# Shaping an antibody Fv against a DUF427 protein

Our target is a DUF427 domain-containing protein from Stappiaceae.

Target sequence: MTATALQAFNDAIRNPGNPDHLMVIKDVPRRIRIYHGATLIADSTSALRVLEIGKSFYDPVFYLPEADLKTGLVPVDRSTHCPIKGDASYVAVDGTEIGWVYRTPIPMADRLTAHYAFWPAKVRVVEGE

Starting Fv, numbered sequentially along each chain: VH: EVQLVESGGGLIQPGGSLRLSCVVSGFNFKKYGMSWIRQAPGKGLEWVSVIIRDVLTLYADSVKGRFTISRDSSQNTLYLQMNSLRAEDTAVYYCARLVSLGNAWGQGTLVTVSS VL: DIQMTQSPSPLSASVGDRVTITCQASQDISGYLNWYQQKPGKAPKLLIHDATSLHAGVPSRFSGSGSGTDFTFTISSLQPEDIATYYCQQPLEYPLTFGGGTKVEIK

Here is the predicted structure of the unmutated complex.
Amino acid sequence: MTATALQAFNDAIRNPGNPDHLMVIKDVPRRIRIYHGATLIADSTSALRVLEIGKSFYDPVFYLPEADLKTGLVPVDRSTHCPIKGDASYVAVDGTEIGWVYRTPIPMADRLTAHYAFWPAKVRVVEGE
Amino acid sequence: EVQLVESGGGLIQPGGSLRLSCVVSGFNFKKYGMSWIRQAPGKGLEWVSVIIRDVLTLYADSVKGRFTISRDSSQNTLYLQMNSLRAEDTAVYYCARLVSLGNAWGQGTLVTVSS
Amino acid sequence: DIQMTQSPSPLSASVGDRVTITCQASQDISGYLNWYQQKPGKAPKLLIHDATSLHAGVPSRFSGSGSGTDFTFTISSLQPEDIATYYCQQPLEYPLTFGGGTKVEIK
Repeated sequence: MTATALQAFNDAIRNPGNPDHLMVIKDVPRRIRIYHGATLIADSTSALRVLEIGKSFYDPVFYLPEADLKTGLVPVDRSTHCPIKGDASYVAVDGTEIGWVYRTPIPMADRLTAHYAFWPAKVRVVEGE
Repeated sequence: EVQLVESGGGLIQPGGSLRLSCVVSGFNFKKYGMSWIRQAPGKGLEWVSVIIRDVLTLYADSVKGRFTISRDSSQNTLYLQMNSLRAEDTAVYYCARLVSLGNAWGQGTLVTVSS
Repeated sequence: DIQMTQSPSPLSASVGDRVTITCQASQDISGYLNWYQQKPGKAPKLLIHDATSLHAGVPSRFSGSGSGTDFTFTISSLQPEDIATYYCQQPLEYPLTFGGGTKVEIK
């Protein structure tokens, strides 16, 4: 086990009801842009990257702050619950659900407040300038 | 090396106002929920308010409408504006970061509301 | 709102005794429970998070157990420096709520 691997888990947020379930939240030091088709959805230099481990490794997910949205997103009537994040609300553009937001996460996940994530099949992610 | 230092407490008459300050160092406090907790003399701990990412503020029912939490990120300072103070607001007021990985408390500042 | 009920409220014990404090939540909080120690004139200090996990630098005589609604905090062998008031606290939802506290005194 390398020092880098140990460091990645030093600040993990763990699910006390399921010790195999955890996440790590890191700042992304690069510009992240999110597109839906030709439309720029978000453009951020303050993105978070979440690595979540459960039954298997999930791909890292970018979370972008609400202030960096470039297109109006419409709430949809759908909510889900994550035991280590809280309740997610879902959002759409042009009638297509493209992502979700944690508006009132549980206190341990408060870094994700008002941050948006997007379905990989619905958006194109551009990292860097 | 995390430090939280409260100030602004003192003696005030009922109906008066005070603003508490908490100067934060050793971490980027805007990333986390920052709370005020109070403790009346000889009593237990009561959560008062939280501010998260300047987009969410929440208050205990006992202070809602009278107290306002805010912060100035350029000065690393958290505030609690307390209006319409009552005798039952008499307490030591702590600022705190209550999430598990970075749990930290200041030393407290005493607010006394008395004629 | 989630109400937290601690017992016993005051507690006297001798040095070396096993001390047990209980905390009940008004609804299921899974393992989201913290234990704090507050010495006279000082701010509270976190001892245990996630019901069972010791915070950094906390002596091993302190332990926590439980899940759901019923939680226990134990000092395996009470020391003179353990004179304090102990609080449970749920961090699952706002408003954050604390138990009423258990003042531990040495006979």

Every structure and binding effect here is a computed estimate, untested by experiment.

## The VL loops

Consider VL S30Y with VL D50Y, a pair predicted to worsen binding sharply. In the starting design, VL Ser30 grazes target Gly17 and VL Asp50 rests against target Pro16. With tyrosines at both positions, the mutant has no reliable pose. The rings may be too bulky here, though we cannot blame either alone. The starting design remains our incumbent, the best so far.

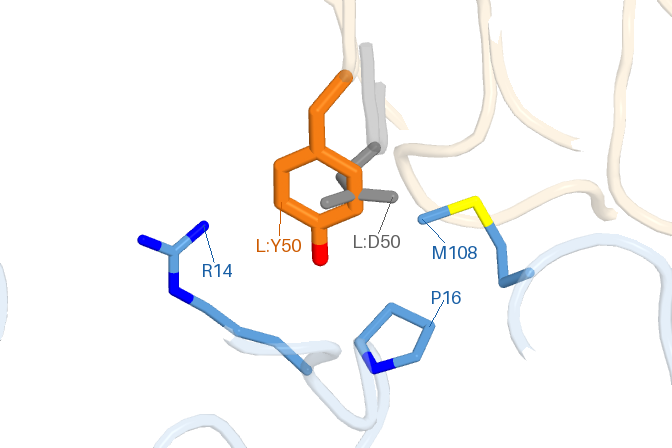
VL D50Y near target Arg14, Pro16 and Met108, with the old side chain gray, the new one orange and target residues blue. The close-ups each come from a single predicted structure, whose polar contacts are dashed; some don't hold up in repeat predictions, and the text doesn't count them.

Against the target, VL Y32W with VL P91L makes for a better predicted binder. VL Trp32 gives up tyrosine's hydrogen bond to the target Pro83 backbone, keeps target Pro16, Ile106 and Met108, and adds Ile84. A broader ring plausibly suits this hydrophobic patch. VL Leu91, like the proline, only brushes target Pro107. Elsewhere, VH Val99 gains packing against target Pro107 and Met108, while CDR-H2 loses some contact. Both substitutions carry forward and share the credit.

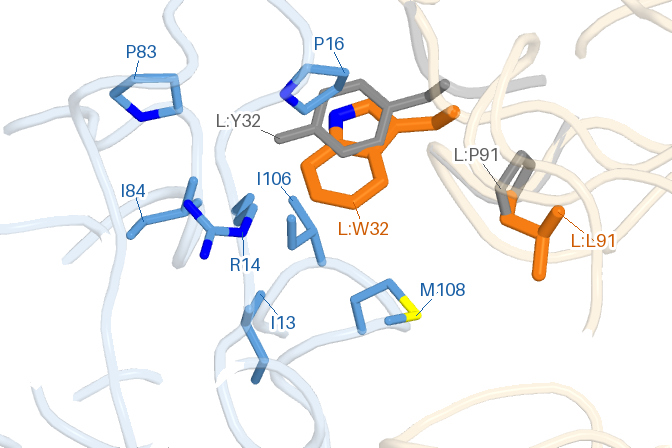
VL Y32W and P91L with target Pro16, Pro83, Ile84, Ile106 and Met108.

VL W32E with VL E93V versus the incumbent: far weaker, by prediction. The mutant cannot be placed with confidence. VL Glu93 only skims target Pro107, so the likelier cause is replacing the well-packed tryptophan with a charge in a hydrophobic patch.

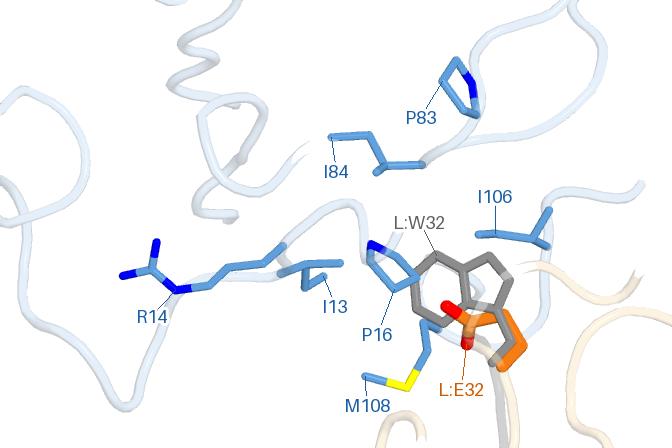
VL W32E overlaid on the incumbent's pose, near target Pro16, Ile84, Ile106 and Met108.

## The VH loops and their VL partners

Consider VH I52V with VH R53Y, which is expected to weaken binding greatly. In the incumbent's CDR-H2, Ile52 sits against target Asp110, and Arg53 lies along target Arg111 and His115, despite the neighbouring positive charges. The mutant removes that charge pairing yet finds no dependable pose, perhaps because the loop's shape no longer fits.

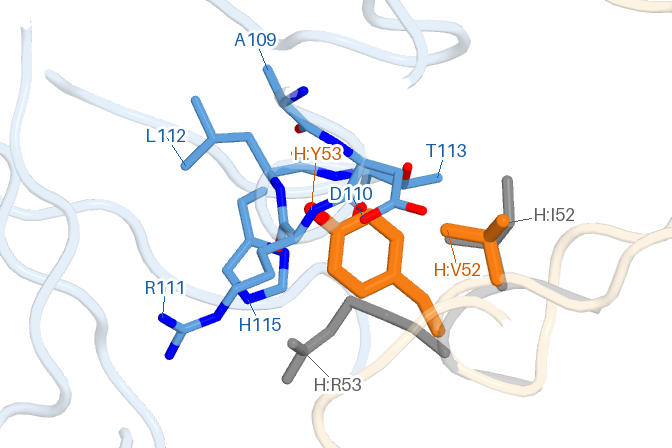
VH I52V and R53Y overlaid on the incumbent's pose, near target Asp110, Arg111 and His115.

Against the target, VH V99F makes for a worse binder in the model. In CDR-H3, phenylalanine meets target Pro107 and Met108 just as valine does. The contacts do not explain the decline, though the ring may crowd the site.

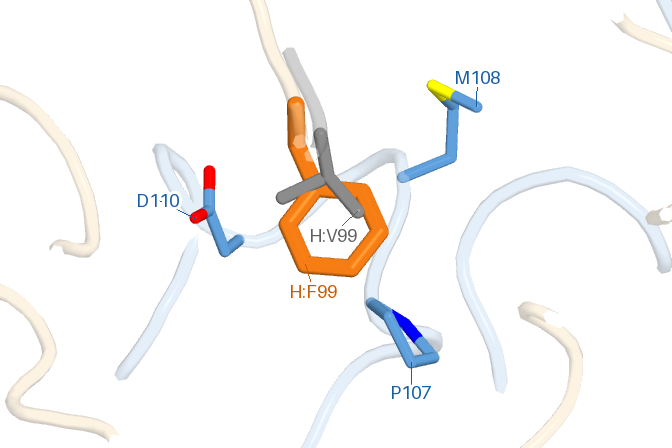
VH V99F beside target Pro107, Met108 and Asp110.

VH L101D with VL L92D versus the incumbent: predicted weaker. VH Leu101 leans on target Asp11, whereas aspartate holds no lasting contact, plausibly because the two acids repel. VL position 92 still only grazes target Ile106 and Pro107, and VH Leu56 loses target Thr113.

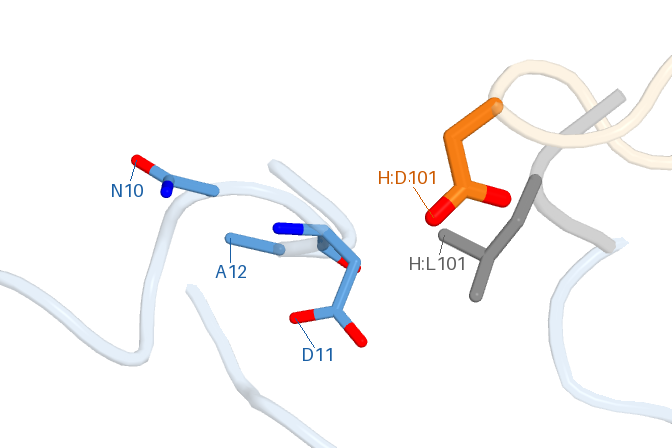
VH L101D beside target Asn10, Asp11 and Ala12.

Now consider VH V99L with the reversion VL W32Y, which lowers predicted binding. VH Leu99 keeps valine's contacts. VL Tyr32 recovers its hydrogen bond to the target Pro83 backbone but lets go of target Ile84. That packing may be worth more than the bond, although the larger leucine could also be responsible.

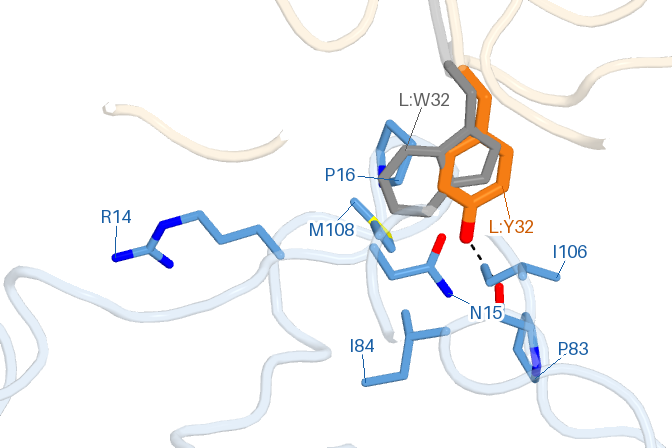
VL W32Y among target Pro16, Pro83, Ile84, Ile106 and Met108.

Against the target, VH L101V with VL S30G makes for a poorer modelled binder. VH Val101 still reaches target Asp11, but VL Gly30 loses serine's faint touch on target Asn15, Pro16 and Gly17. VH Leu56 again parts from target Thr113. Neither substitution stands out as the cause.

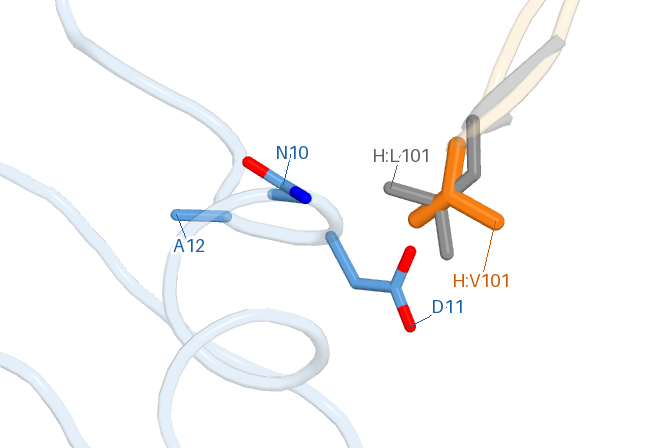
VH L101V near target Asn10, Asp11 and Ala12.

## Around target Pro107 and Met108

VH V99G with VL L91Y versus the incumbent: weaker, as computed. VH Gly99 trades valine's packing for a glancing contact with target Pro107. VL Tyr91 and VH Ser100 now settle against target Met108, while VH Tyr32 loses target Arg111. The new packing apparently fails to repay the losses.

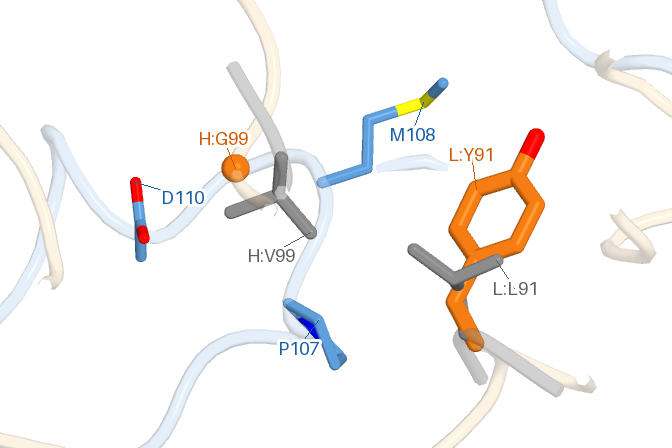
VH V99G and VL L91Y with target Pro107, Met108 and Asp110.

Consider VH V99G paired instead with VH M34L, which leaves predicted binding about the same. Neither side chain at VH position 34 steadily engages the target. VH Gly99 merely brushes target Met108, while VH Arg53 regains a hydrogen bond to the target Arg111 backbone. Valine's packing thus looks dispensable, casting suspicion on VL Tyr91 in the previous mutant. The incumbent stays.

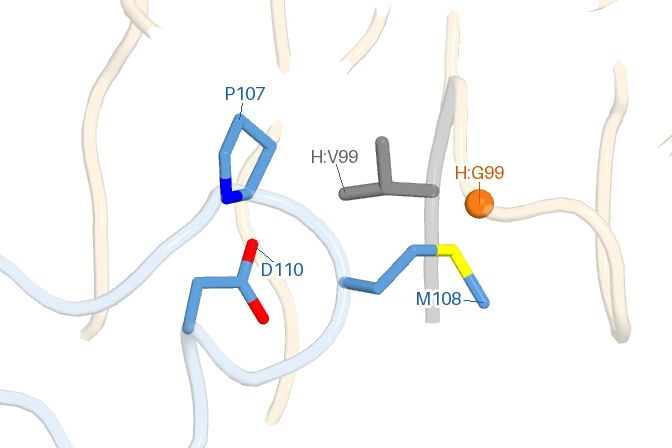
VH V99G near target Pro107, Met108 and Asp110.

Against the target, VL W32M with VL L92M makes for a worse predicted binder. VL Met32 holds target Pro16, Ile106 and Met108 but misses Ile84, and VL position 92 remains peripheral. VH Val99 also loses target Met108. A flexible hydrophobic chain may cover this patch less well than a broad ring.

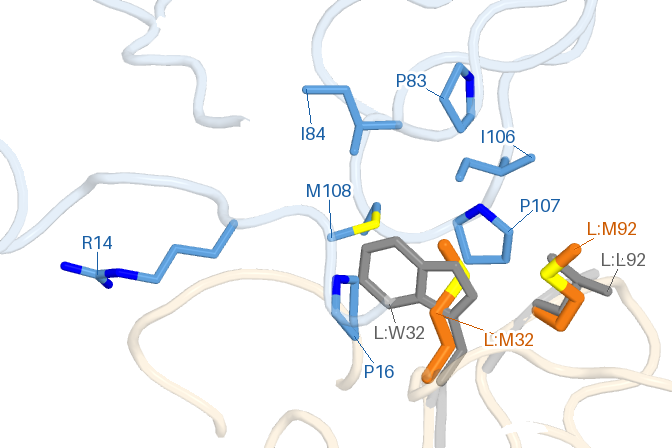
VL W32M and L92M with target Pro16, Ile84, Ile106, Pro107 and Met108.

VH V99N versus the incumbent: stronger, by prediction. Asparagine gives up target Pro107 but stays against target Met108 and hydrogen-bonds to its backbone. A small amide seems to satisfy a polar group that valine cannot. CDR-H2 also gains contacts with target Thr104, Thr113 and the Arg111 backbone. This substitution stands alone, so it earns the credit and joins the incumbent.

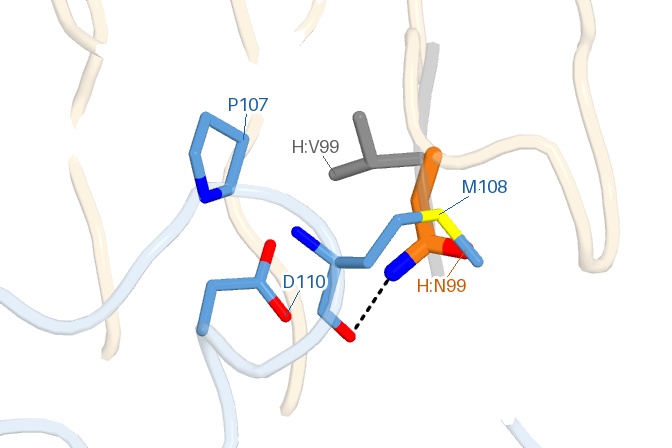
VH V99N beside target Pro107, Met108 and Asp110.

Consider VL W32L with VL L91Y, which is predicted to damage binding severely. The incumbent's VL Leu91 now nestles against target Pro107 and Met108, while VL Trp32 covers the adjoining patch. The mutant has no trustworthy pose. Enlarging the first side chain while shrinking the second probably spoils their joint fit.

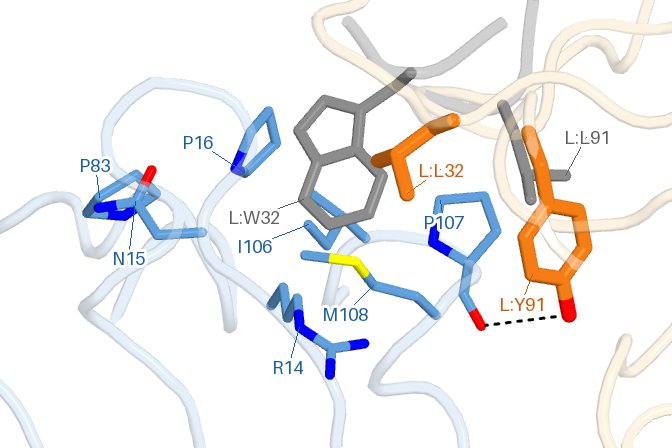
VL W32L and L91Y near target Pro16, Ile106, Pro107 and Met108.

## Around target Asp110

Against the target, VH I52E makes for a far worse modelled binder. The isoleucine presses against target Asp110 and Thr113, and with glutamate no convincing pose emerges. The likely trouble is losing that packing while bringing one carboxylate up to another.

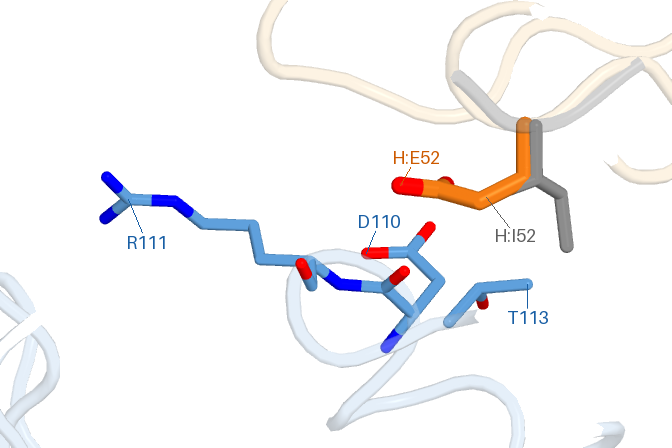
VH I52E overlaid on the incumbent's pose, beside target Asp110, Arg111 and Thr113.

VH R53N with VL Y94W versus the incumbent: predicted stronger. VH Asn53 exchanges arginine's contacts with target Arg111 and His115 for a hydrogen bond to the target Thr113 backbone, presumably easing charge repulsion too. VL Trp94 lies on target Pro107 as tyrosine does, and VH Asn99 adds a hydrogen bond to target Asp110. We cannot divide the credit, and both substitutions carry forward.

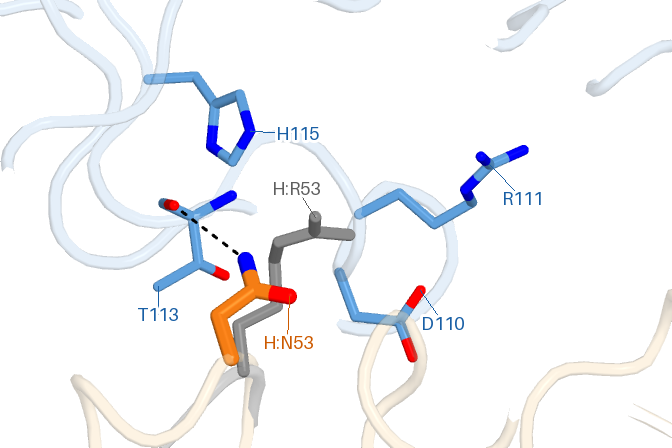
VH R53N with target Asp110, Arg111, Thr113 and His115.

Consider VH G33T with VL S30R, which is expected to worsen binding greatly. VH Gly33 hydrogen-bonds to target Asp110 through its backbone, while threonine both bonds to that residue and presses against it. VL position 30 shifts its light touch from target Pro16 and Gly17 to His81 and Pro83. However, VH Tyr32, VH Leu56 and VL Leu91 lose target Arg111, Thr104 and Met108, respectively. The added bulk may unseat the wider interface, and the incumbent stays.

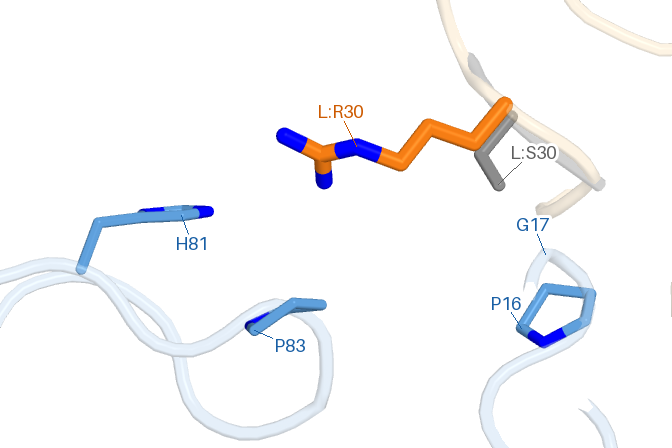
VL S30R near target Pro16, Gly17, His81 and Pro83.

## The whole interface

The best design carries VH R53N and V99N with VL Y32W, P91L and Y94W. It has a confidently modelled interface and is predicted to bind far better than the starting Fv.

Final sequence: VH: EVQLVESGGGLIQPGGSLRLSCVVSGFNFKKYGMSWIRQAPGKGLEWVSVIINDVLTLYADSVKGRFTISRDSSQNTLYLQMNSLRAEDTAVYYCARLNSLGNAWGQGTLVTVSS VL: DIQMTQSPSPLSASVGDRVTITCQASQDISGWLNWYQQKPGKAPKLLIHDATSLHAGVPSRFSGSGSGTDFTFTISSLQPEDIATYYCQQLLEWPLTFGGGTKVEIK

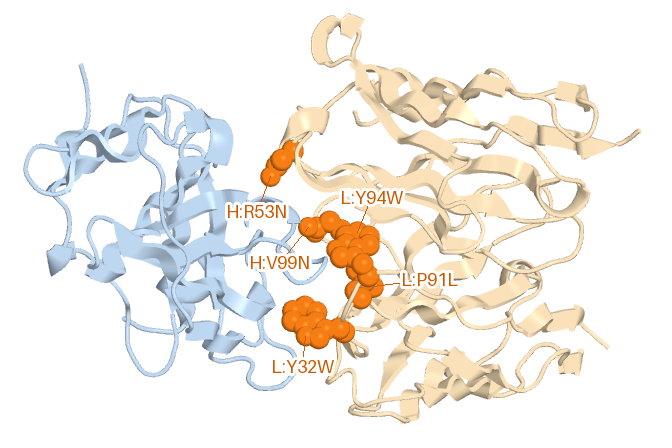
The final complex, with the target pale blue, the binder pale orange and side chains that differ from the start as orange spheres.

So what does this target want? On VL, the predictions favor hydrophobic cover: Trp32 across target Pro16, Ile84, Ile106 and Met108, with VL Leu91, Trp94 and Leu96 around target Pro107 and Met108.

On VH, they favor small, neutral amides that reach the target backbone, most clearly Asn99 and probably Asn53. They support keeping VH Ile52 and Leu101 hydrophobic and VH Gly33 small. VH Lys31 supplies a salt bridge to target Asp27, and VH Tyr32 and Leu56 add packing, though no mutant probes these three.

The predictions argue against acids facing target Asp110, Asp11 or the hydrophobic patch, against bulky side chains at VH 99 or tyrosine at VL 91, and against shrinking VL Trp32. Much of that evidence comes from paired substitutions, so the firmest lessons are those at VH 52 and VH 99.